# Designing a nanobody against a DUF3158 family protein

We begin on the surface the binder covers. The target is a DUF3158 family protein, and the chain shown may be only one of its domains. The covered patch mixes helices, strands and a connecting loop. Greasy and aromatic side chains lie beside acidic ones, with a polar loop at the edge. The binder is a nanobody that reaches this patch mainly through its three variable loops, CDR1, CDR2 and CDR3.

Target sequence: MNEFYKDEYANTLSSTDYQFAKQHLSLKGLLKPFKGKGEYEILLQEIESHLSRLENIAERLINDTRDKLPIKYLPFYLKKRRLSNGSVYLSWKYKKIVIVDGKTSRTEIEGKRLILDALEQNNLSHEDKNFIRQLEIDRLTLNFQMRVCIRIRHLINEMLPKFDELNTN

Starting binder sequence: QVKLQESGGGLVQPGGSLRLSCASSVPLLRIFAMGWYRQAPGKQRELVAGISVFGSTNYADSVKGRFTISRDDAKNTVFLQMNSLTTEDTAVYYCNAALFVEERVYNYWGQGTQVTVSS

A model of the two together, with the target as the first chain:
Amino acid sequence: MNEFYKDEYANTLSSTDYQFAKQHLSLKGLLKPFKGKGEYEILLQEIESHLSRLENIAERLINDTRDKLPIKYLPFYLKKRRLSNGSVYLSWKYKKIVIVDGKTSRTEIEGKRLILDALEQNNLSHEDKNFIRQLEIDRLTLNFQMRVCIRIRHLINEMLPKFDELNTN
Amino acid sequence: QVKLQESGGGLVQPGGSLRLSCASSVPLLRIFAMGWYRQAPGKQRELVAGISVFGSTNYADSVKGRFTISRDDAKNTVFLQMNSLTTEDTAVYYCNAALFVEERVYNYWGQGTQVTVSS
Repeated sequence: MNEFYKDEYANTLSSTDYQFAKQHLSLKGLLKPFKGKGEYEILLQEIESHLSRLENIAERLINDTRDKLPIKYLPFYLKKRRLSNGSVYLSWKYKKIVIVDGKTSRTEIEGKRLILDALEQNNLSHEDKNFIRQLEIDRLTLNFQMRVCIRIRHLINEMLPKFDELNTN
Repeated sequence: QVKLQESGGGLVQPGGSLRLSCASSVPLLRIFAMGWYRQAPGKQRELVAGISVFGSTNYADSVKGRFTISRDDAKNTVFLQMNSLTTEDTAVYYCNAALFVEERVYNYWGQGTQVTVSS
């Protein structure tokens, strides 16, 4: 009993399911030899599937950093932002508590500064520092993979109509 | 502003025990990391034990197995249980809290409490 406590907040980033999902942060398996228009359409489908997996990983990171007991009380959190090109971007937000009529205010903060300050604290264990370091690596990797996939999708979408023009003209 | 109040220091014989307390003016769950440091006469202040908001603890090698840091979130208090004390443990002990304030982490210190281990 109480596997909720052991699985939910102690071991999430190290879990087999999470580690398996992270294997798909690499583009290595998406790029294949191009043989024609059909292969570009297949690549587009594979890019869309990878973007969906990246978004699922993003949600797990957000939930883990928000909902795990120790982190949920810190004044900063991961927030997902959807950009106009459809990509997902994870950024750190600072939760500043200003007591004026019970109002709170929030400010977006660069994650490297936060991580560097935290990692310099002597009161943190090696395990705490490794957790924080891996969390930031995961955030950076996800943002990079998202950006690359979106740009590849854009290029394919620019190219495909040109093939269609050859067929109609 | 965080205020930290240490208590529990005093005179104890070698082999004895003391329990230090550090009361915080803010909830402990809002504090990123807390710790106990000590400074003996003529020496640099050194980390003794730390406890993070994650619940993880760490100890200086010289106190491992003898000292235990713990926290009571309901009382906003961090404790240092010191067992098997030796004269080398004689120092002023300081409570420290690291908080995220604005875009930075700041460290706050208590006034210190004297621990003296002698026959």

Residues are numbered sequentially along each chain, not by an antibody scheme. On the target, Pro70, Ile71, Phe131 and Ile132 form a greasy helical area near Asp128. Leu114, Asp117 and Ala118 lie on another helix, Phe76, Tyr94 and Ile109 on strands, and Gln121 to Ser125 in a loop. In the starting model, binder Phe54 covers the first area, Phe32 sits between the helices and the loop, and CDR3 runs along the strands.

Structures and binding effects alike are computed estimates here, and only experiments could confirm them. Each design is compared with the best so far, which we call the working design.

## 1. Ser56Glu and Val105Met

The first design carries two mutations, Ser56Glu in CDR2 and Val105Met in CDR3. It is predicted to bind far more weakly, so the start remains the working design. Ser56 had hydrogen-bonded to target Asp128, while Val105 touched Asp117 and Gln121 and its backbone bonded to Asp117. The model places neither replacement reliably. A likely problem is charge: Glu56 would bring a negative group towards the negative Asp128. The share due to Met105 is unknown.

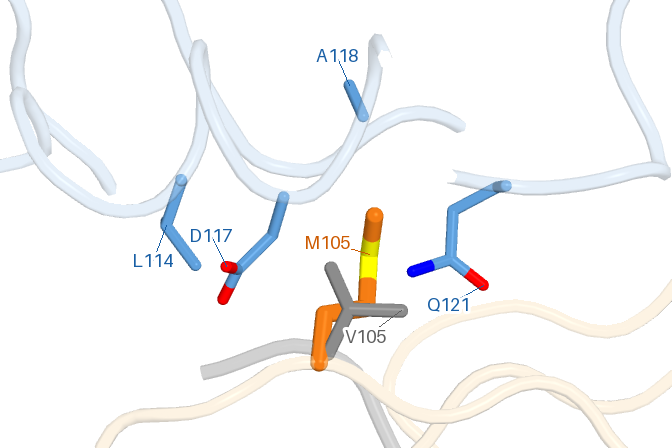
Val105Met, with the old side chain in gray, the new one in orange and target residues Leu114, Asp117, Ala118 and Gln121 in blue. Here and below, any dashes link polar atoms that lie close in one sampled model; the text follows the consensus of the predictions, so the two can differ.

## 2. Ser56Asp and Val105Ile

Now the same two positions change to Ser56Asp and Val105Ile. Binding is again predicted to diminish greatly, and the working design stands. Asp is shorter than Glu but carries the same charge, so repulsion from target Asp128 is again a reasonable suspicion. Ile105 stays greasy, like the valine that touched Asp117 and Gln121, yet its position in the model is uncertain too. The pair cannot tell us whether isoleucine itself does harm.

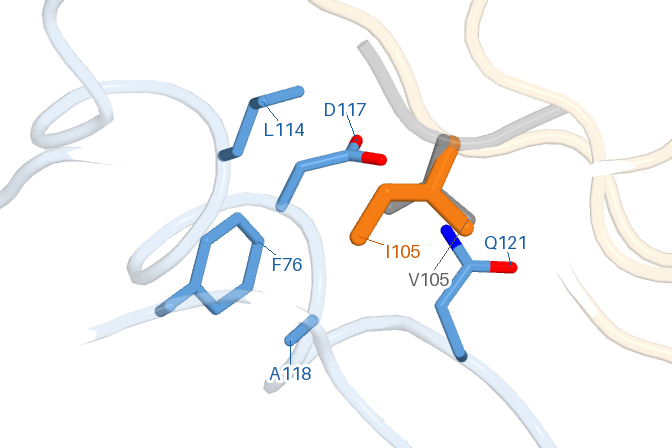
Val105Ile beside target residues Phe76, Leu114, Asp117, Ala118 and Gln121.

## 3. Leu29Phe and Asn107Thr

This design combines Leu29Phe in CDR1 with Asn107Thr, late in CDR3. It is predicted to bind far more weakly and is set aside. Leu29 had rested against target Tyr73, and Asn107 had hydrogen-bonded to Gln121. Neither new side chain gets a dependable placement. Phenylalanine could in principle meet a tyrosine, and threonine can still hydrogen-bond, so simple chemistry does not explain the size of the loss.

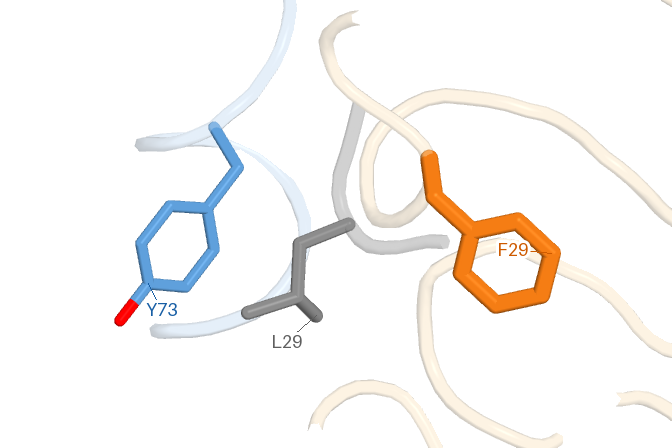
Leu29Phe beside target Tyr73, with the variant laid onto the earlier design's pose.

## 4. Phe54Ile and Asn58Asp

Two CDR2 mutations come next, Phe54Ile and Asn58Asp. The prediction is a large drop in binding, and the start is still the working design. Phe54 had spread over target Pro70, Ile71, Asp128, Phe131 and Ile132. Asn58 had touched Ser125, and its side chain had bonded to the backbone of Asn122. The modelled interface is no longer trustworthy at either position. Isoleucine is greasy but lacks the flat aromatic ring, which may leave this broad area less well covered.

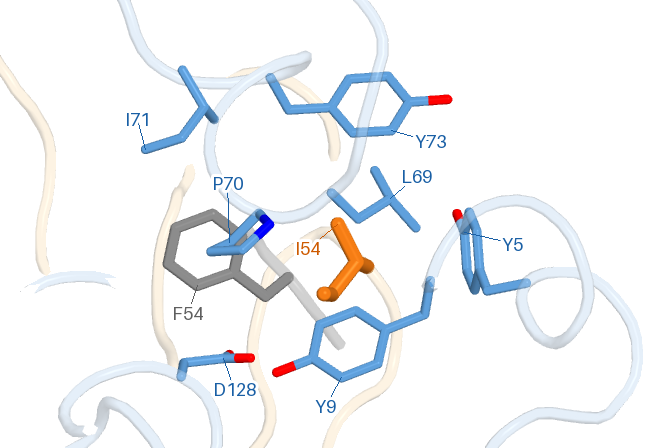
Phe54Ile among target residues Tyr5, Tyr9, Leu69, Pro70, Ile71, Tyr73 and Asp128.

## 5. Gly35Thr and Phe100Ile

Here Gly35Thr, at the end of CDR1, joins Phe100Ile in CDR3. The design is predicted to bind more weakly, a plain loss rather than a collapse, and it is not kept. This time the model is clear about both residues. Gly35 had made only slight contact with target Asn123, whereas Thr35 touches it and hydrogen-bonds to it. Ile100 keeps Phe76 and Leu114, gains Tyr94 and loses Pro75. Losing the aromatic ring at position 100 may outweigh the new bond, though the pair does not prove it.

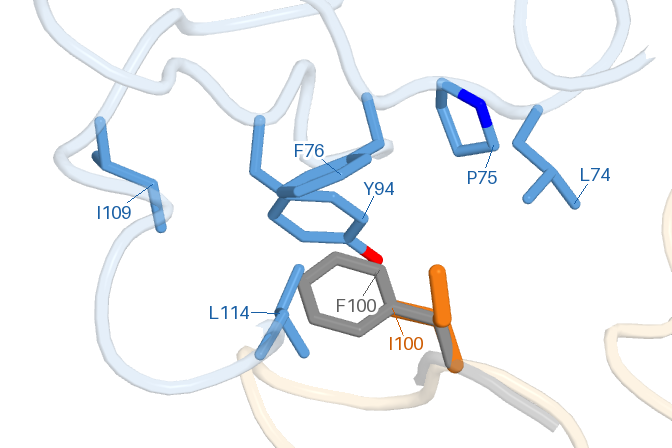
Phe100Ile beside target residues Leu74, Pro75, Phe76, Tyr94, Ile109 and Leu114.

## 6. Phe32Tyr, Phe54Val and Arg104Lys

Three mutations arrive together: Phe32Tyr in CDR1, Phe54Val in CDR2 and Arg104Lys in CDR3. Binding is predicted to weaken greatly, and the working design does not change. Phe32 had been surrounded by target Leu74, Ala118, Gln121, Leu124 and Ile132. Arg104 had paired with Asp117 and lain against Arg113. None of the three replacements is placed with confidence. Tyr32 and Lys104 are fairly conservative, so the smaller, ringless Val54 is a natural suspect, but no more than that.

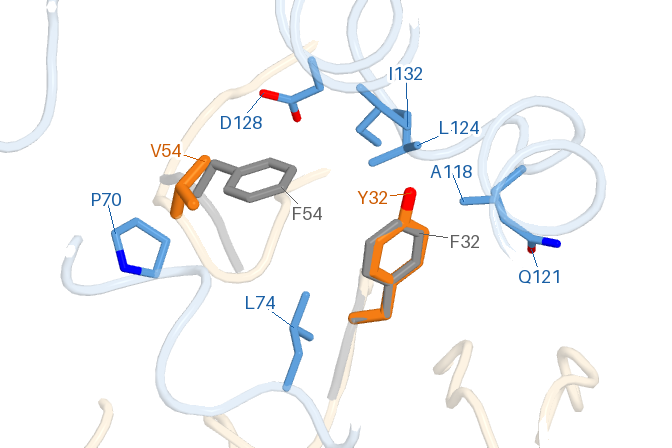
Phe54Val and Phe32Tyr near target Pro70, Leu74, Ala118, Gln121, Leu124, Asp128 and Ile132, laid onto the earlier design's pose.

## 7. Gly50His and Arg104Glu

The next pair is Gly50His in CDR2 and Arg104Glu in CDR3. The design is predicted to bind far more weakly, and we return to the start. Gly50 had only grazed target Asn123, but Arg104 had formed a salt bridge with Asp117. The new arrangement is unresolved in the model. Glutamate reverses the charge, so attraction to Asp117 would probably become repulsion. The bulk added by His50 could also contribute.

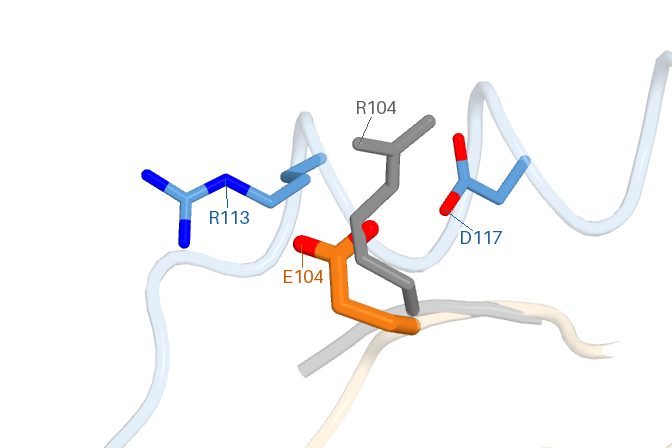
Arg104Glu beside target Arg113 and Asp117, laid onto the earlier design's pose.

## 8. Phe32His and Ala33Leu

Neighbouring CDR1 residues change in this design, through Phe32His and Ala33Leu. It is predicted to diminish binding severely and goes no further. Phe32 had sat among target Leu74, Ala118, Gln121, Leu124 and Ile132, with Ala33 against Leu124. Where the new side chains settle is unclear. Histidine keeps a ring but is more polar, which probably suits these mostly greasy neighbours less well. The larger Leu33 may add a problem of its own.

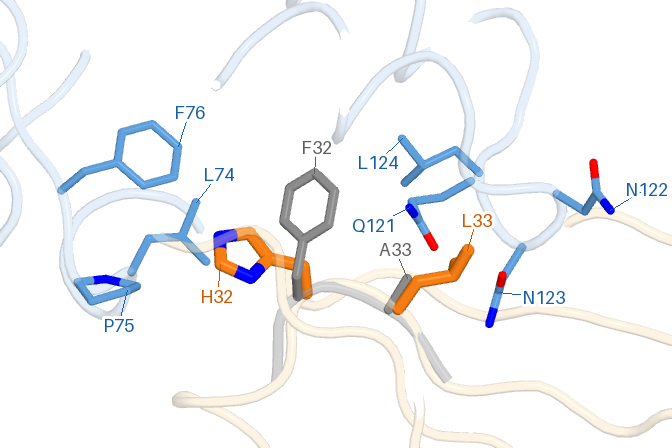
Phe32His and Ala33Leu near target Leu74, Pro75, Phe76, Gln121, Asn122, Asn123 and Leu124, laid onto the earlier design's pose.

## 9. Ser52Val and Phe54Gly

Back in CDR2, the mutations are Ser52Val and Phe54Gly. Predicted binding falls a long way, leaving the working design as it was. Ser52 had hydrogen-bonded to target Asp128, and Phe54 had covered the greasy area around it. No reliable interface replaces those contacts. Valine's side chain cannot hydrogen-bond and glycine has almost no side chain, so both changes plausibly remove something useful.

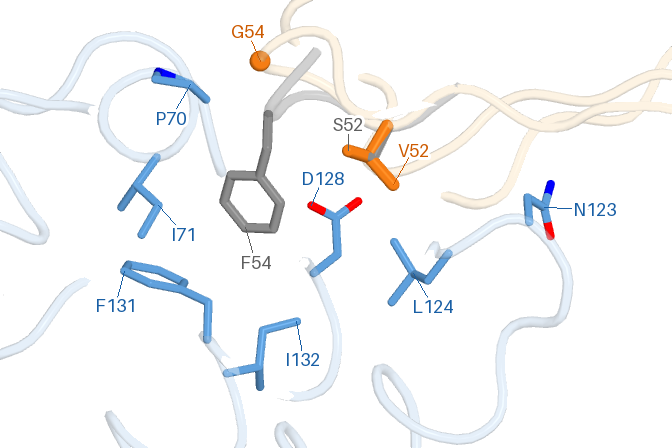
Phe54Gly and Ser52Val near target Pro70, Ile71, Asn123, Leu124, Asp128, Phe131 and Ile132, laid onto the earlier design's pose.

## 10. Phe54Val and Asn96Ala

Phe54Val returns, now with Asn96Ala in CDR3. This design too is predicted to bind far more weakly, and it is dropped. Phe54 had its broad contact with target Pro70, Ile71, Asp128, Phe131 and Ile132, while Asn96 had hydrogen-bonded to Asn123. The model commits to no position for either new residue. Alanine's side chain cannot make that bond, and valine covers less surface than phenylalanine. Either loss could matter.

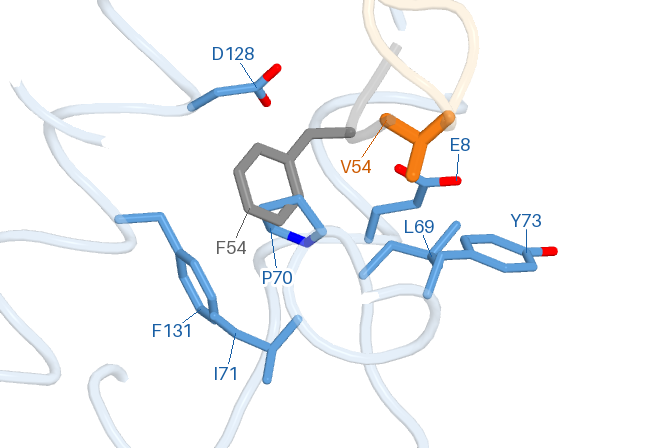
Phe54Val among target residues Glu8, Leu69, Pro70, Ile71, Tyr73, Asp128 and Phe131.

## 11. Leu29Val, Ser56Ala and Asn58Phe

This design has three mutations: Leu29Val in CDR1, with Ser56Ala and Asn58Phe in CDR2. Binding is predicted to be much weaker, and the start is retained. Leu29 had touched target Tyr73, Ser56 had bonded to Asp128, and Asn58 had bonded to the backbone of Asn122. All three new placements are doubtful. Alanine and phenylalanine have no polar side-chain group to restore those bonds, which may explain part of the loss.

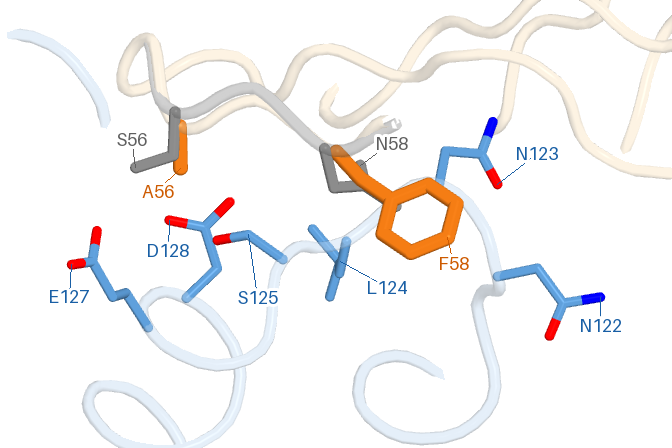
Asn58Phe and Ser56Ala near target Asn122, Asn123, Leu124, Ser125, Glu127 and Asp128, laid onto the earlier design's pose.

## 12. Leu29Lys and Arg30Tyr

Two adjacent CDR1 residues change, through Leu29Lys and Arg30Tyr. The design is predicted to bind more tightly and becomes the working design. Lys29 still lies against target Tyr73, as Leu29 did. Arg30 had scarcely met that tyrosine, whereas Tyr30 makes steady contact with it. The added aromatic contact is a plausible source of the gain, although the two mutations were not separated.

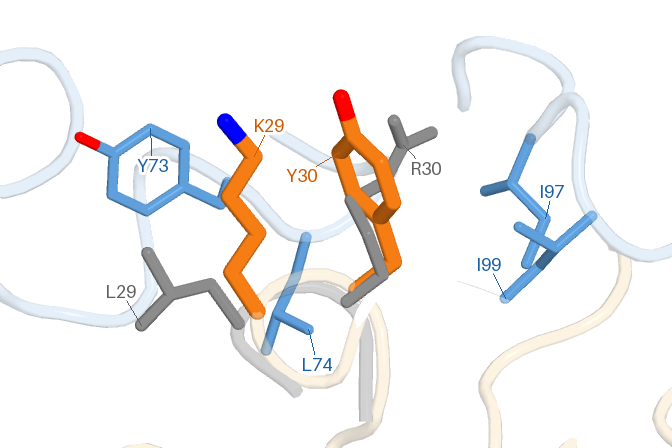
Leu29Lys and Arg30Tyr near target Tyr73, Leu74, Ile97 and Ile99.

## 13. Phe32Asn and Asn58Phe

Building on Lys29 and Tyr30, this design adds Phe32Asn and Asn58Phe. It is predicted to bind far more weakly, so the working design keeps its original residues at both positions. Phe32 had been touching target Ala118, Gln121, Leu124 and Ile132, and Asn58 had held the backbone of Asn122 and touched Ser125. The replacements have no dependable pose. In effect, a polar residue enters a largely greasy site and a greasy one enters a polar site, a likely mismatch at both.

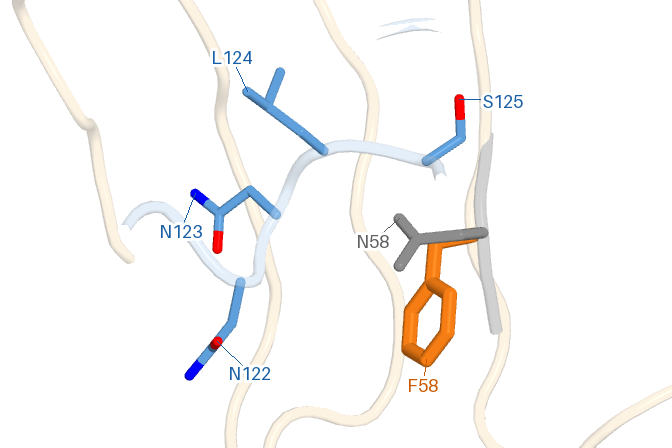
Asn58Phe near target Asn122, Asn123, Leu124 and Ser125, laid onto the earlier design's pose.

## 14. Lys29Val and Asn96Tyr

The mutations are now Lys29Val in CDR1 and Asn96Tyr in CDR3. Predicted binding drops sharply, and the working design is unchanged. Yet the local contacts look sound: Val29 still meets target Tyr73, and Tyr96 keeps the hydrogen bond to Asn123 while touching it more fully. Elsewhere, Val53 gains Leu74 and Glu103 gains Tyr94, but Phe54 loses Phe131. That one loss hardly accounts for so large a fall, and the contacts leave it unexplained.

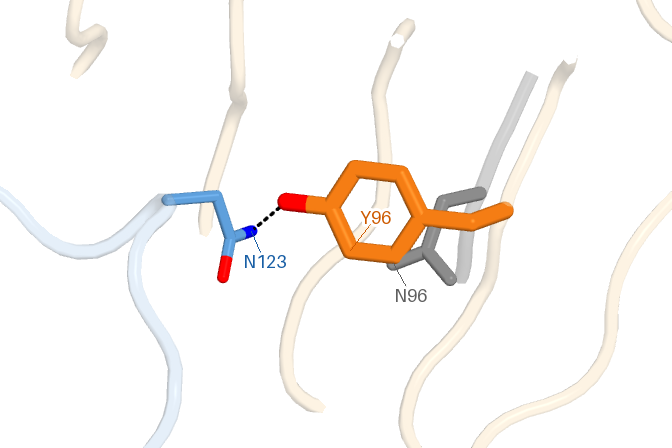
Asn96Tyr beside target Asn123.

## 15. Ser56Thr and Val105Leu

Positions 56 and 105 change together again, this time as Ser56Thr and Val105Leu. The pair is predicted to boost binding, and both mutations join the working design. Thr56 keeps the hydrogen bond to target Asp128 and adds direct contact with it, though the bond Ser56 made to Ser125 is not seen here. Leu105 retains its predecessor's contacts with Asp117 and Gln121, including the backbone bond to Asp117. Threonine probably helps by keeping the hydroxyl, adding a little bulk and bringing no charge. Leucine's share is unresolved.

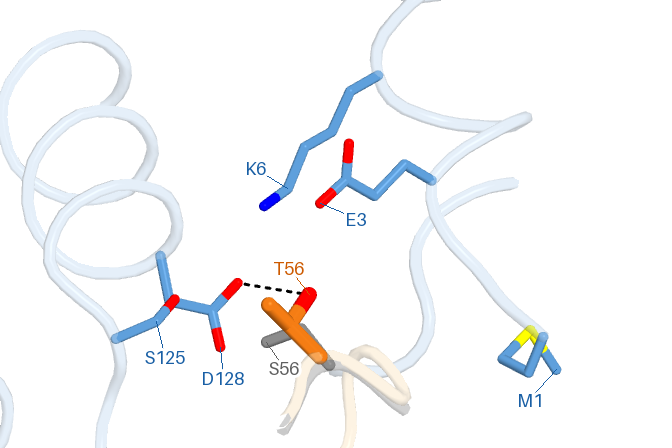
Ser56Thr near target Met1, Glu3, Lys6, Ser125 and Asp128.

## 16. Gly55Ala, Phe100Tyr and Glu103Ala

The last design brings Gly55Ala in CDR2, with Phe100Tyr and Glu103Ala in CDR3. It is predicted to bind more tightly, and all three mutations are kept. Tyr100 still covers target Pro75, Phe76 and Leu114, though it gives up Leu74. Its side chain now bonds to the backbone of Leu114, and its own backbone bonds to Tyr94. Ala103 holds on to Tyr94 and Ile109 without glutamate's charge, while Ala55 only brushes Tyr5. Tyrosine's hydroxyl, added to a retained ring, is one likely contributor among the three.

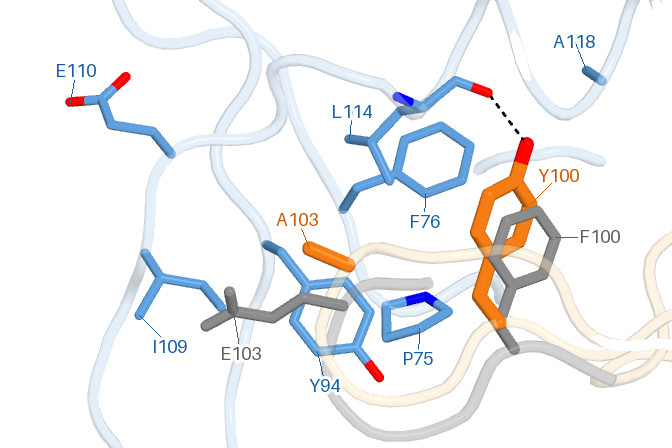
Phe100Tyr and Glu103Ala near target Phe76, Tyr94, Ile109, Glu110, Leu114 and other nearby residues.

## The overall best

The sixteenth design is the best of the series and is predicted to bind far more tightly than the start. It carries Leu29Lys, Arg30Tyr, Gly55Ala, Ser56Thr, Phe100Tyr, Glu103Ala and Val105Leu.

Final binder sequence: QVKLQESGGGLVQPGGSLRLSCASSVPLKYIFAMGWYRQAPGKQRELVAGISVFATTNYADSVKGRFTISRDDAKNTVFLQMNSLTTEDTAVYYCNAALYVEARLYNYWGQGTQVTVSS

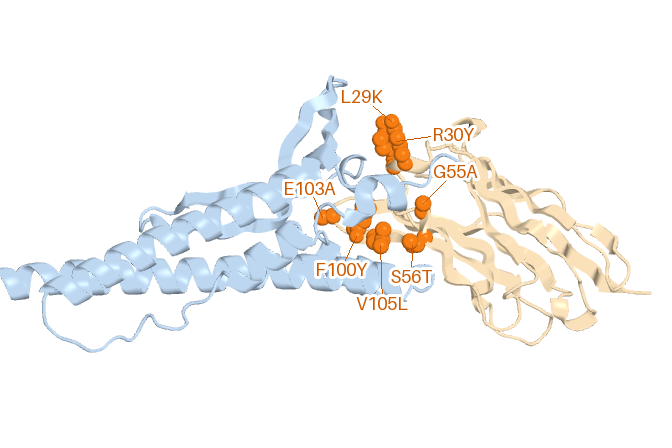
The whole final complex, with the target in pale blue, the binder in pale orange and the side chains that differ from the start as orange spheres.

## What this target wants from a binder

The predictions favor large aromatic side chains at the greasy contacts. Phe54 covers target Pro70, Ile71, Phe131 and Ile132, and every design replacing it with isoleucine, valine or glycine fared far worse. Phe32 looks similarly demanding, since tyrosine, histidine and asparagine all appeared in failing designs. Position 100 also favors an aromatic, with tyrosine in the best design and isoleucine in a weaker one. Tyr30 adds contact with Tyr73.

Around target Asp128, small hydroxyl side chains suit positions 52 and 56. At 56, the predictions favor threonine and speak against acidic residues or alanine. Asn58 and Asn96 serve the polar loop, and their replacements did poorly. Arg104 answers the negative Asp117, so reversing its charge looks unwise. Glu102, never varied, pairs with Lys96.

Position 105 accepts leucine, position 29 lysine and position 103 alanine, each within an improved design. Mutations always came in groups, so these are preferences to test one at a time, not settled rules.